The target was the archaeal exodeoxyribonuclease VII small subunit.

Target sequence: MMTMNDKRYTDNIHRIEEIISQLDAGKLPPEEAKKLFGTAKNLIEECEAILNSYSGIIEEMSFVSAGT

Starting antibody Fv, with heavy (HC) and light (LC) chains each numbered sequentially: VH: EVQLVESGGGLVQPGGSLRLSCAASGFTFSDYYMNWVRQAPGKGLEWVGEIHSKKYGSTTHYAESVKGRFTISRDDSKNSLYLQMNSLKTEDTAVYYCARDPNGLLLLSDDDYDLNPWGQGTTVTVSS VL: DIVMTQTPLSLSVTPGQPASISCKSSQSLVESYGDKYLNWVLQKPGQSPQRLIYEMSKLASGVPDRFSGSGSGTDFTLKISRVEAEDVGVYYCMQQYVFPTFGQGTKLEIK

Here is the predicted structure of the unmutated complex.
């Protein structure tokens, strides 16, 4: 049975894969490519947060920058 | 230019079945997730279910209220989305909308965010 | 399921005056991501729903800048700085962390 977080994680991975495919095709204008890179970065960060929540451990995660 | 047109609504008795269609145009239908959303008379919007793109196996997910009774399918060669509704109940009475899903994996423009577009809706009445 | 609760459910506004609609979610799914998945949808009389605001504060194409969205965590607000006759309809907040869930709707009328 898939949890909400499992579904979100899977959908994010699918989006990341599609973004990579678009970037790999090499046909995008630079401003569109930059937008997709930004989107992919945000999706990856969310995936990391979801993975950490599965452990039930509250950790200082790598995406939490210094000083928090 | 991007359009979704629902059809197949009508009057049906409780326990009956009905199949809705959604014709898509103006975009690469096979690349997108699609959703069904309904609105009971005088009520708000309620999500019914989704279907993934062909690339991701056209996998389906349903609201608990319809699980086991409704089936979403797609025919990418006809740019069409379907909702098969079985064992209909009076609480299934609603206008049914199809909508293109912003989780559909293409983020090349602002028009690819949130459920957009929505179709005009088709009315299902379940009454004895 | 994530429950979205809107207040007020009905709002009657004199033309030219501001309007504000509140939306609360029953939980934040992942801290700091609620704003990414919060949208506003408008249903004008006799029409199908249409998008208004996505990612909490970004205006959909063609939406006038008198509309704005804000909020954080579980508390979100839609504001119209100066209500016009064309703004009548039902406003829904919607989250789509996984599956869309909608608020009950706020009916906006001109008095």
């Amino acid at each position: 049975m898939m949890t909400m977080n499992d579904k979100r994680y899977t959908d994010n991975i699918h989006r990341i894969e599609e973004i990579i495919s678009q970037l790999d095709a090499g046909k995008l204008p630079p401003e569109e490519a930059k937008k997709l890179f930004g989107t992919a970065k945000n999706l990856i960060e969310e995936c990391e947060a979801i993975l950490n929540s599965y452990s039930g451990i509250i950790e200082e995660m790598s995406f939490v920058s210094a000083g928090t | 230019e991007v359009q979704l047109v629902e059809s197949g609504g009508g009057l049906v008795q409780p326990g009956g079945s009905l199949r809705l269609s959604c014709a898509a145009s103006g975009f690469t239908f096979s690349d997108y997730y699609m959703n069904w959303v309904r609105q009971a008379p005088g009520k708000g919007l309620e999500w019914v279910g989704e279907i993934h793109s062909k690339k991701y196996g056209s996998t389906t997910h349903y609201a608990e209220s319809v699980k086991g009774r409704f089936t979403i399918s797609r025919d990418d060669s006809k740019n069409s989305l379907y909702l098969q509704m079985n064992s209909l109940k009076t609480e299934d009475t609603a206008v049914y909308y199809c909508a293109r899903d912003p989780n559909g994996l293409l983020l090349l423009s602002d028009d690819d965010y949130d459920l957009n577009p929505w179709g005009q809706g088709t009315t299902v009445t379940v009454s004895s | 399921d994530i429950v979205m609760t809107q207040t007020p459910l009905s709002l009657s506004v004199t033309p030219g005056q501001p309007a504000s609609i509140s939306c609360k979610s029953s939980q934040s799914l992942v801290e700091s991501y609620g704003d990414k998945y919060l949208n506003w949808v408008l249903q004008k009389p006799g029409q199908s729903p249409q998008r208004l605001i996505y990612e909490m504060s970004k205006l959909a194409s063609g939406v006038p800048d008198r509309f704005s969205g804000s909020g954080s965590g579980t508390d979100f607000t839609l504001k119209i700085s100066r209500v016009e006759a064309e703004d009548v309809g039902v406003y829904y907040c919607m989250q789509q962390y996984v599956f869309p869930t909608f608020g009950q709707g706020t009916k906006l009328e001109i008095k």

All structures and changes in binding described here were computed, not measured.

## Variant 1

HC N103R was paired with LC D35E. HC Asn103 had grazed target Arg8 and Arg15, while LC Asp35 had no steady partner. The complex was predicted to be looser than with the starting design, which remained the reference. No reliable pose emerged, but an arginine beside two target arginines may have been repelled.

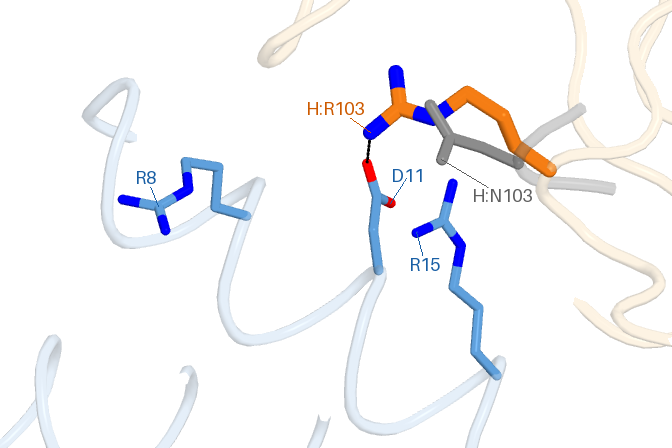
HC N103R near target Arg8, Asp11 and Arg15, with the old side chain gray, the new one orange and target residues blue. The close-ups each come from a single predicted structure, whose polar contacts are dashed; the text counts only contacts that most of the models share.

## Variant 2

This variant combined LC E31N, Y33F, D35E and F99W. LC Tyr33 had hydrogen-bonded to the target's Glu46 backbone and rested against Glu46 and Ala49, and LC Phe99 had touched target Lys7. The other two had no steady contacts. Predicted binding was far tighter, and this became the reference.

The pose shifted. LC Phe33 lay against target Asn42 and Leu43, LC Glu35 formed a salt bridge with target Arg15, LC Trp99 covered target Met2, Thr3 and Lys7, and LC Asn31 brushed target Glu46. LC Tyr37 traded its hydrogen bond with target Glu46 for one with Arg15. A longer acid and new aromatic packing plausibly helped, though this variant could not apportion credit.

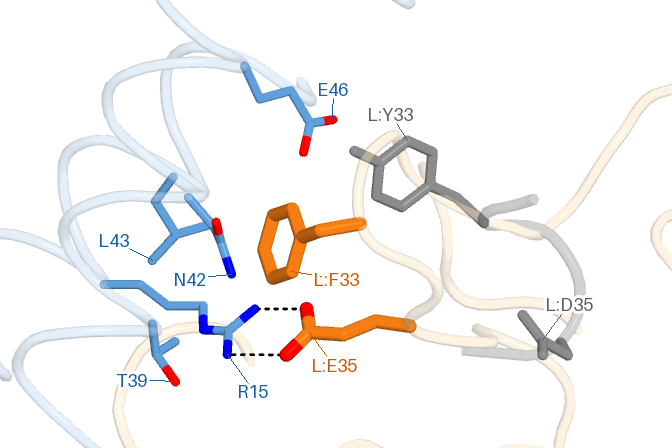
LC Y33F and D35E near target Arg15, Asn42, Leu43 and Glu46, with the old binder laid onto the new pose.

## Variant 3

HC L107I accompanied LC Y97L. HC Leu107 had nestled against target Glu18, Ile19 and Leu36, and LC Tyr97 had held target Arg8 through packing and a backbone hydrogen bond. Placed in the reference, the pair shifted predicted binding very unfavorably. HC Ile107 only grazed target Leu36, and LC Leu97 kept the packing without the hydrogen bond. Either loss could have mattered.

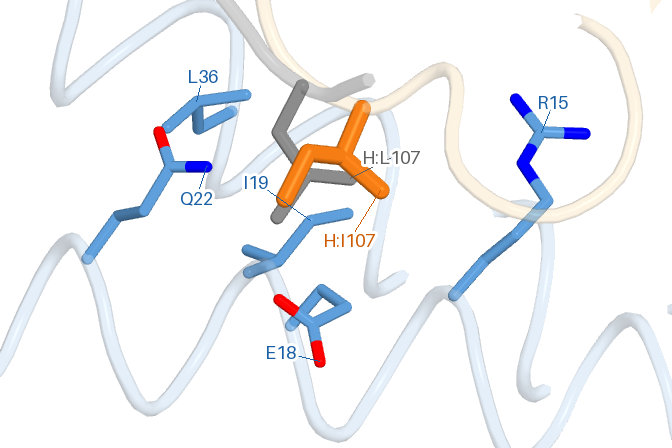
HC L107I near target Glu18, Ile19 and Leu36.

## Variant 4

HC Y33F, L108V and S109G joined LC S32G. HC Tyr33 had hydrogen-bonded to target His14, and LC Ser32 to target Glu46. HC Leu108 had touched target Leu36, while HC Ser109 had no steady partner. Here the mutations lowered predicted binding. Both hydrogen bonds vanished with the hydroxyls, and HC Val108 only skimmed target Leu28 and Glu32, so several losses may have added up.

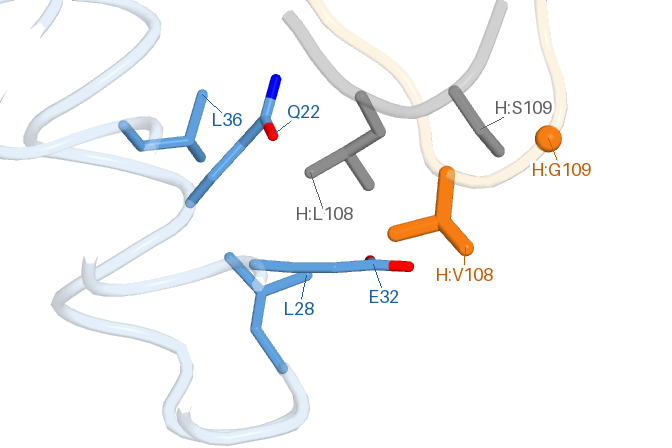
HC L108V and S109G near target Leu28, Glu32 and Leu36.

## Variant 5

HC Y33H and LC S32K replaced the hydrogen-bond partners of target His14 and Glu46, respectively. The variant was predicted to bind far worse. Lysine near a glutamate might seem attractive, but without a dependable pose there was no evidence of a salt bridge.

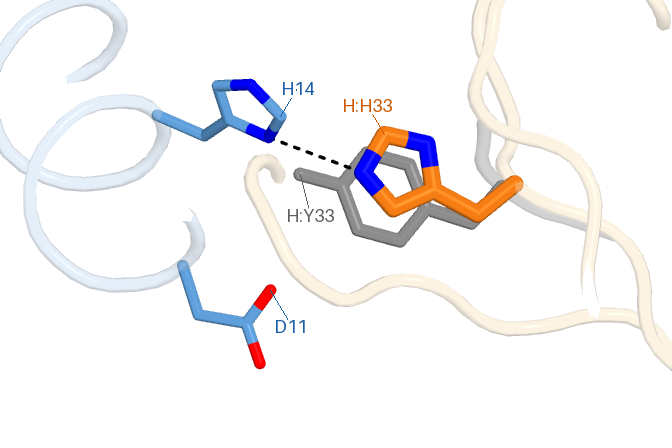
HC Y33H near target Asp11 and His14.

## Variant 6

HC Y113Q came with LC S32K, F33V and E35Y. HC Tyr113 had brushed target Arg15, and the LC residues had engaged target Glu46, Asn42, Leu43 and Arg15. Predicted binding deteriorated sharply. The pose was uncertain, though removing both an aromatic contact and a salt bridge was probably costly.

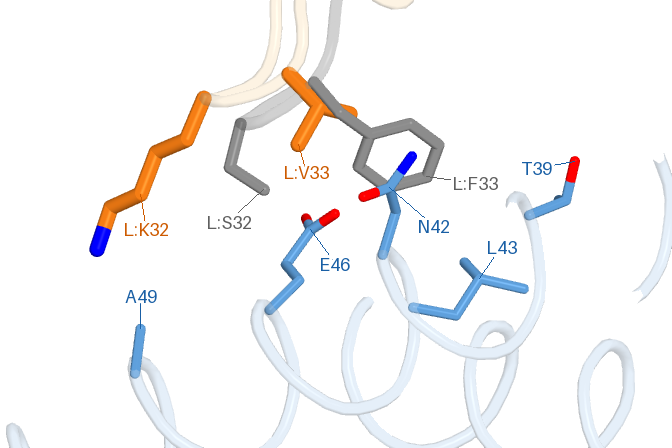
LC F33V and S32K, laid onto the reference pose, near target Asn42, Leu43 and Glu46.

## Variant 7

LC F33Y restored the original tyrosine where phenylalanine had lain against target Asn42 and Leu43. The modelled complex was far looser than with the reference. No clear pose resulted, but the only difference was a hydroxyl, suggesting that the shifted interface could not accommodate a polar tip on this ring.

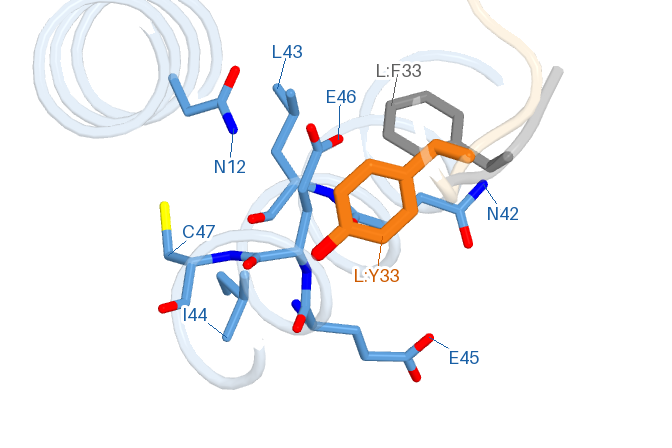
LC F33Y, laid onto the reference pose, near target Asn42, Leu43 and Glu46.

## Variant 8

This variant carried HC Y33N, K55P, Y56F and L105M. Both tyrosines had hydrogen-bonded to target His14. Target Glu18 had received a salt bridge from HC Lys55, a hydrogen bond from HC Tyr56 and packing from HC Leu105. Against the reference, computed binding was far weaker. The binder could not be placed reliably, perhaps because so much of this polar network was removed.

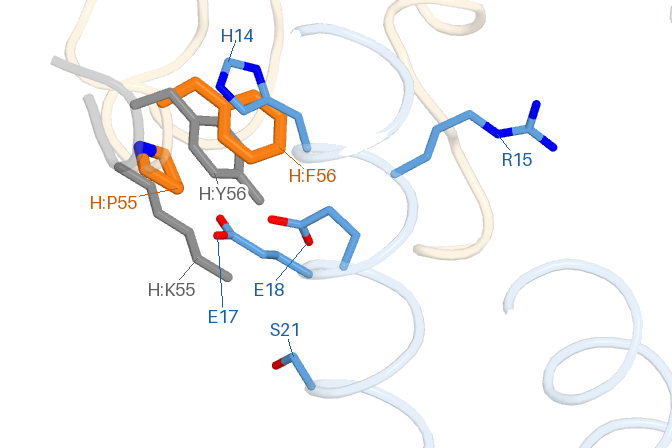
HC Y56F and K55P, laid onto the reference pose, near target His14, Glu17 and Glu18.

## Variant 9

LC E35Q neutralized the salt-bridge partner of target Arg15. In the reference, it shifted predicted binding unfavorably. LC Gln35 merely brushed target Asn42, Leu43 and Glu46, and LC Tyr37 also lost its bond to target Arg15. Since glutamine and glutamate are similar in size, charge was probably what counted.

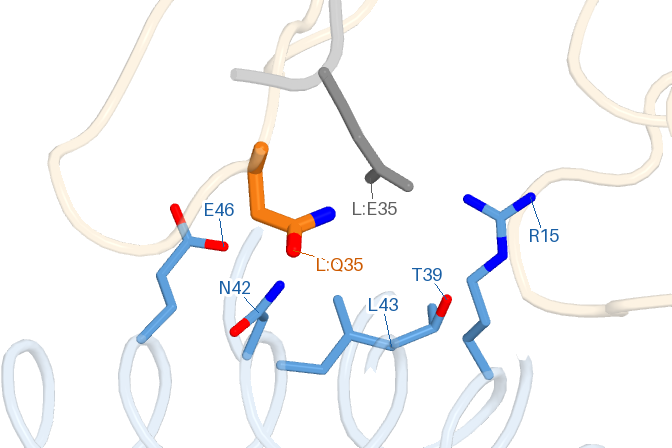
LC E35Q near target Arg15, Asn42, Leu43 and Glu46.

## Variant 10

HC H52K and D110P were combined with LC F33Q and K58N. HC His52 had grazed target Lys7, Thr10 and His14, and LC Phe33 had covered target Asn42 and Leu43. The others lacked steady contacts. Here predicted binding fell steeply. No trustworthy pose emerged; the lost ring and a new positive charge near target Lys7 were both possible causes.

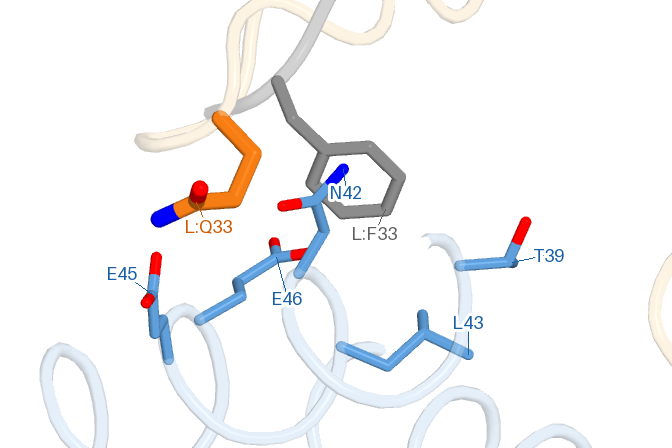
LC F33Q near target Asn42, Leu43 and Glu46.

## Variant 11

HC L107I alone changed the residue lying against target Glu18, Ile19 and Leu36. This variant was expected to bind far worse, and its pose was unresolved. Isoleucine matches leucine in size but branches nearer the backbone, so this patch apparently required a particular shape as well as hydrophobicity.

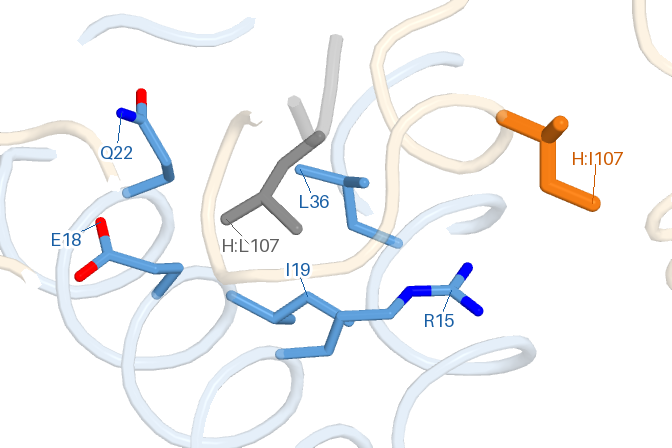
HC L107I, laid onto the reference pose, near target Glu18, Ile19 and Leu36.

## Variant 12

HC L107A shortened the same leucine, while LC S32K replaced the serine bonded to target Glu46. Modelled binding deteriorated greatly, with no dependable pose. Alanine probably could not reach target Ile19 and Leu36, although the lysine may have shared the blame.

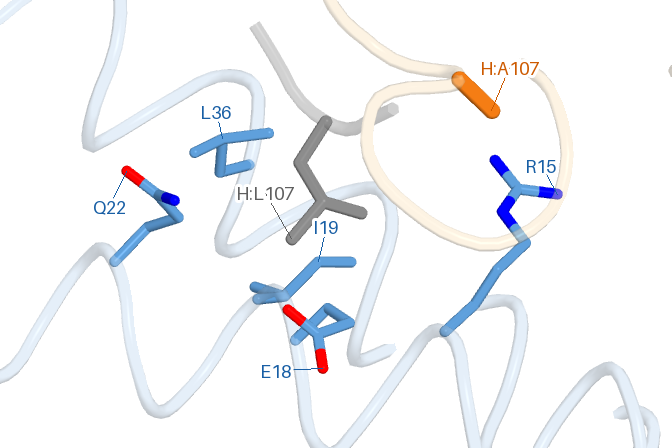
HC L107A, laid onto the reference pose, near target Glu18, Ile19 and Leu36.

## Variant 13

HC Y113G removed a ring that had only brushed target Arg15. The complex was predicted to be far looser, and its geometry was uncertain. So light a contact did not explain this. The tyrosine may have braced CDR-H3, whereas glycine would make the loop more flexible.

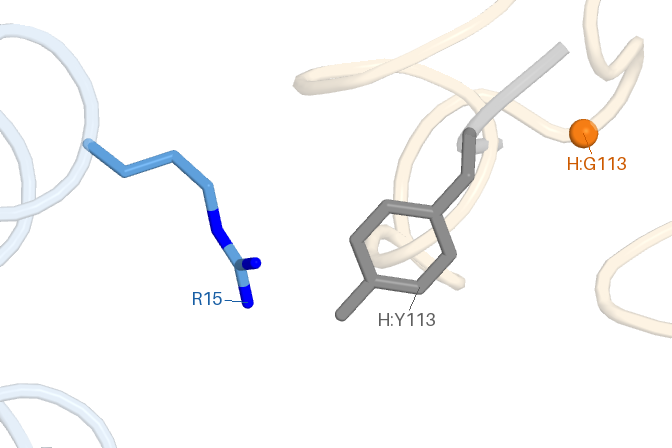
HC Y113G, laid onto the reference pose, near target Arg15.

## Variant 14

LC Y37F removed the hydroxyl from a tyrosine that had leaned on target Arg8 and hydrogen-bonded to both it and Arg15. Compared with the reference, predicted binding was far weaker. No reliable pose was found, but since the ring remained, the hydrogen bonds were the likely loss.

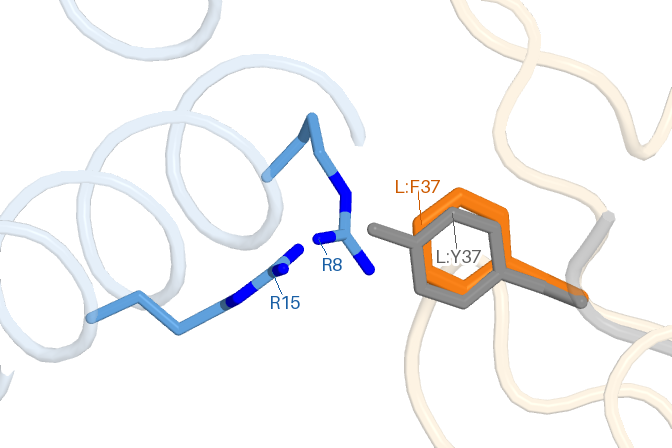
LC Y37F, laid onto the reference pose, near target Arg8 and Arg15.

## Variant 15

HC H52E was paired with LC M56A. The histidine had skimmed target Lys7, Thr10 and His14, and the methionine had no steady partner. Together they shifted predicted binding favorably, giving a new reference.

HC Glu52 only grazed target His14, and LC Ala56 made no lasting contact. Elsewhere, LC Ser32 gained a backbone hydrogen bond to target Glu46. An acid may have suited the surroundings of target Lys7, but no new salt bridge appeared and neither mutation was tested alone.

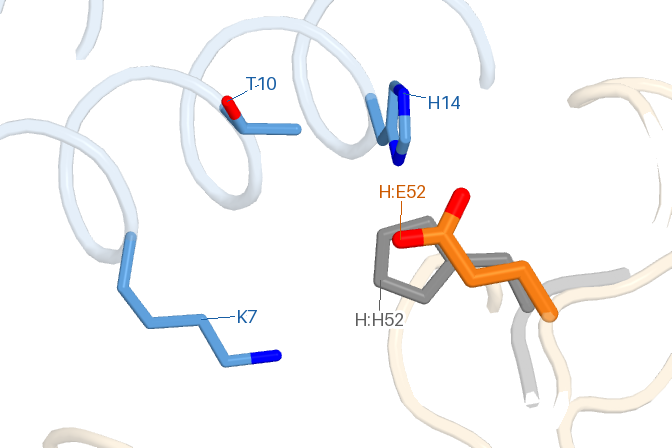
HC H52E near target Lys7, Thr10 and His14.

## Variant 16

LC Q96D replaced a glutamine that had lightly touched target Arg8. Here the mutation raised predicted binding and was carried into the reference. LC Asp96 had no steady target contact, so the effect seemed indirect. LC Val98 gained packing against target Arg8, and HC Leu107 against target Arg15, although HC Asn103 lost a hydrogen bond to target Asp11. Longer-range attraction to the arginines may also have helped.

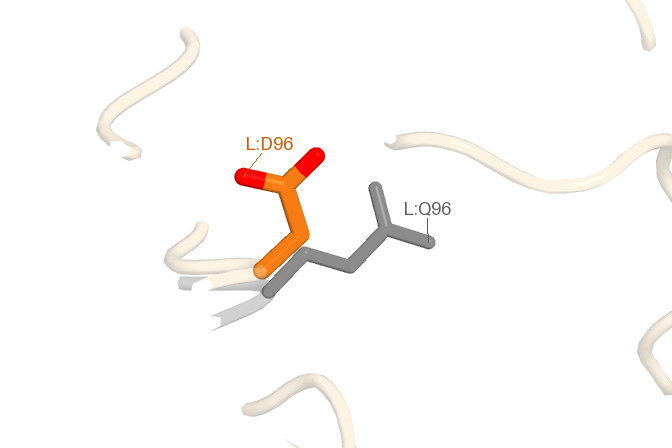
LC Q96D, with no target residue close enough to be drawn.

## Variant 17

LC N31I put a hydrophobic side chain where asparagine had grazed target Arg8 and Glu46. The variant was predicted to bind worse. LC Ile31 settled against target Glu46 and Ile50, but the pose shifted. Despite other new contacts, HC Leu107 lost its packing with target Ile19, and HC Tyr56 with target Glu18. These losses apparently outweighed the gains.

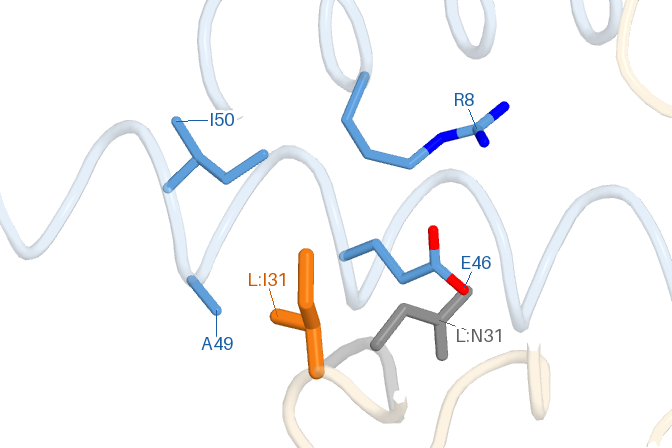
LC N31I near target Arg8, Glu46 and Ile50, with the old binder laid onto the new pose.

## Variant 18

HC E52K, D110P and N116D accompanied LC F33E. HC Glu52 had brushed target Thr10 and His14, LC Phe33 had rested on target Asn42 and Leu43, and the others had no steady contacts. Computed binding deteriorated severely, leaving no reliable pose. One plausible cause was exchanging a nonpolar ring for an acid near target Leu43 and Glu46.

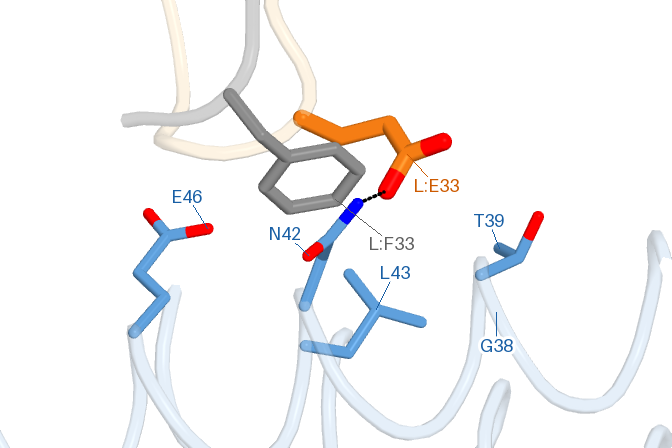
LC F33E near target Asn42, Leu43 and Glu46.

## What the predictions favored

Variant 16 was the best design, carrying HC H52E and LC E31N, Y33F, D35E, M56A, Q96D and F99W. It was predicted to bind far better than the start, with moderate confidence in its modelled interface.

Final sequence: VH: EVQLVESGGGLVQPGGSLRLSCAASGFTFSDYYMNWVRQAPGKGLEWVGEIESKKYGSTTHYAESVKGRFTISRDDSKNSLYLQMNSLKTEDTAVYYCARDPNGLLLLSDDDYDLNPWGQGTTVTVSS VL: DIVMTQTPLSLSVTPGQPASISCKSSQSLVNSFGEKYLNWVLQKPGQSPQRLIYEASKLASGVPDRFSGSGSGTDFTLKISRVEAEDVGVYYCMQDYVWPTFGQGTKLEIK

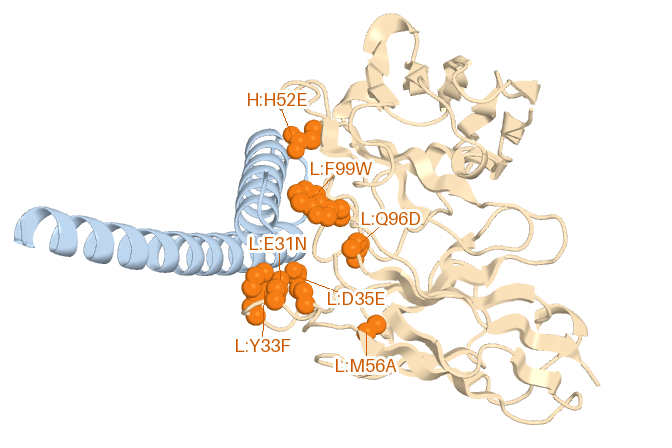
The final complex, with the target pale blue, the binder pale orange and side chains that differ from the start as orange spheres.

Single mutations gave the clearest lessons. The predictions favored leucine at HC 107 against target Ile19 and Leu36, and phenylalanine at LC 33 against target Asn42 and Leu43. They also favored glutamate at LC 35 for target Arg15, a tyrosine at LC 37 to hydrogen-bond with target Arg8 and Arg15, and apparently indirect support from HC Tyr113 and LC Asp96.

Combined mutations suggested, less firmly, keeping HC Tyr33, Lys55 and Tyr56 as polar partners for target His14 and Glu18, and LC Ser32 for target Glu46. LC Tyr97, Val98 and Trp99 supplied packing along the target's N-terminal stretch.

The predictions argued against isoleucine at HC 107, a polar group at LC 33, glycine at HC 113 and isoleucine at LC 31. Every variant that introduced lysine or arginine also fared worse, though always alongside other mutations. Overall, they favored closely fitted nonpolar side chains on the target's hydrophobic patches, with acids and hydroxyls around its arginines.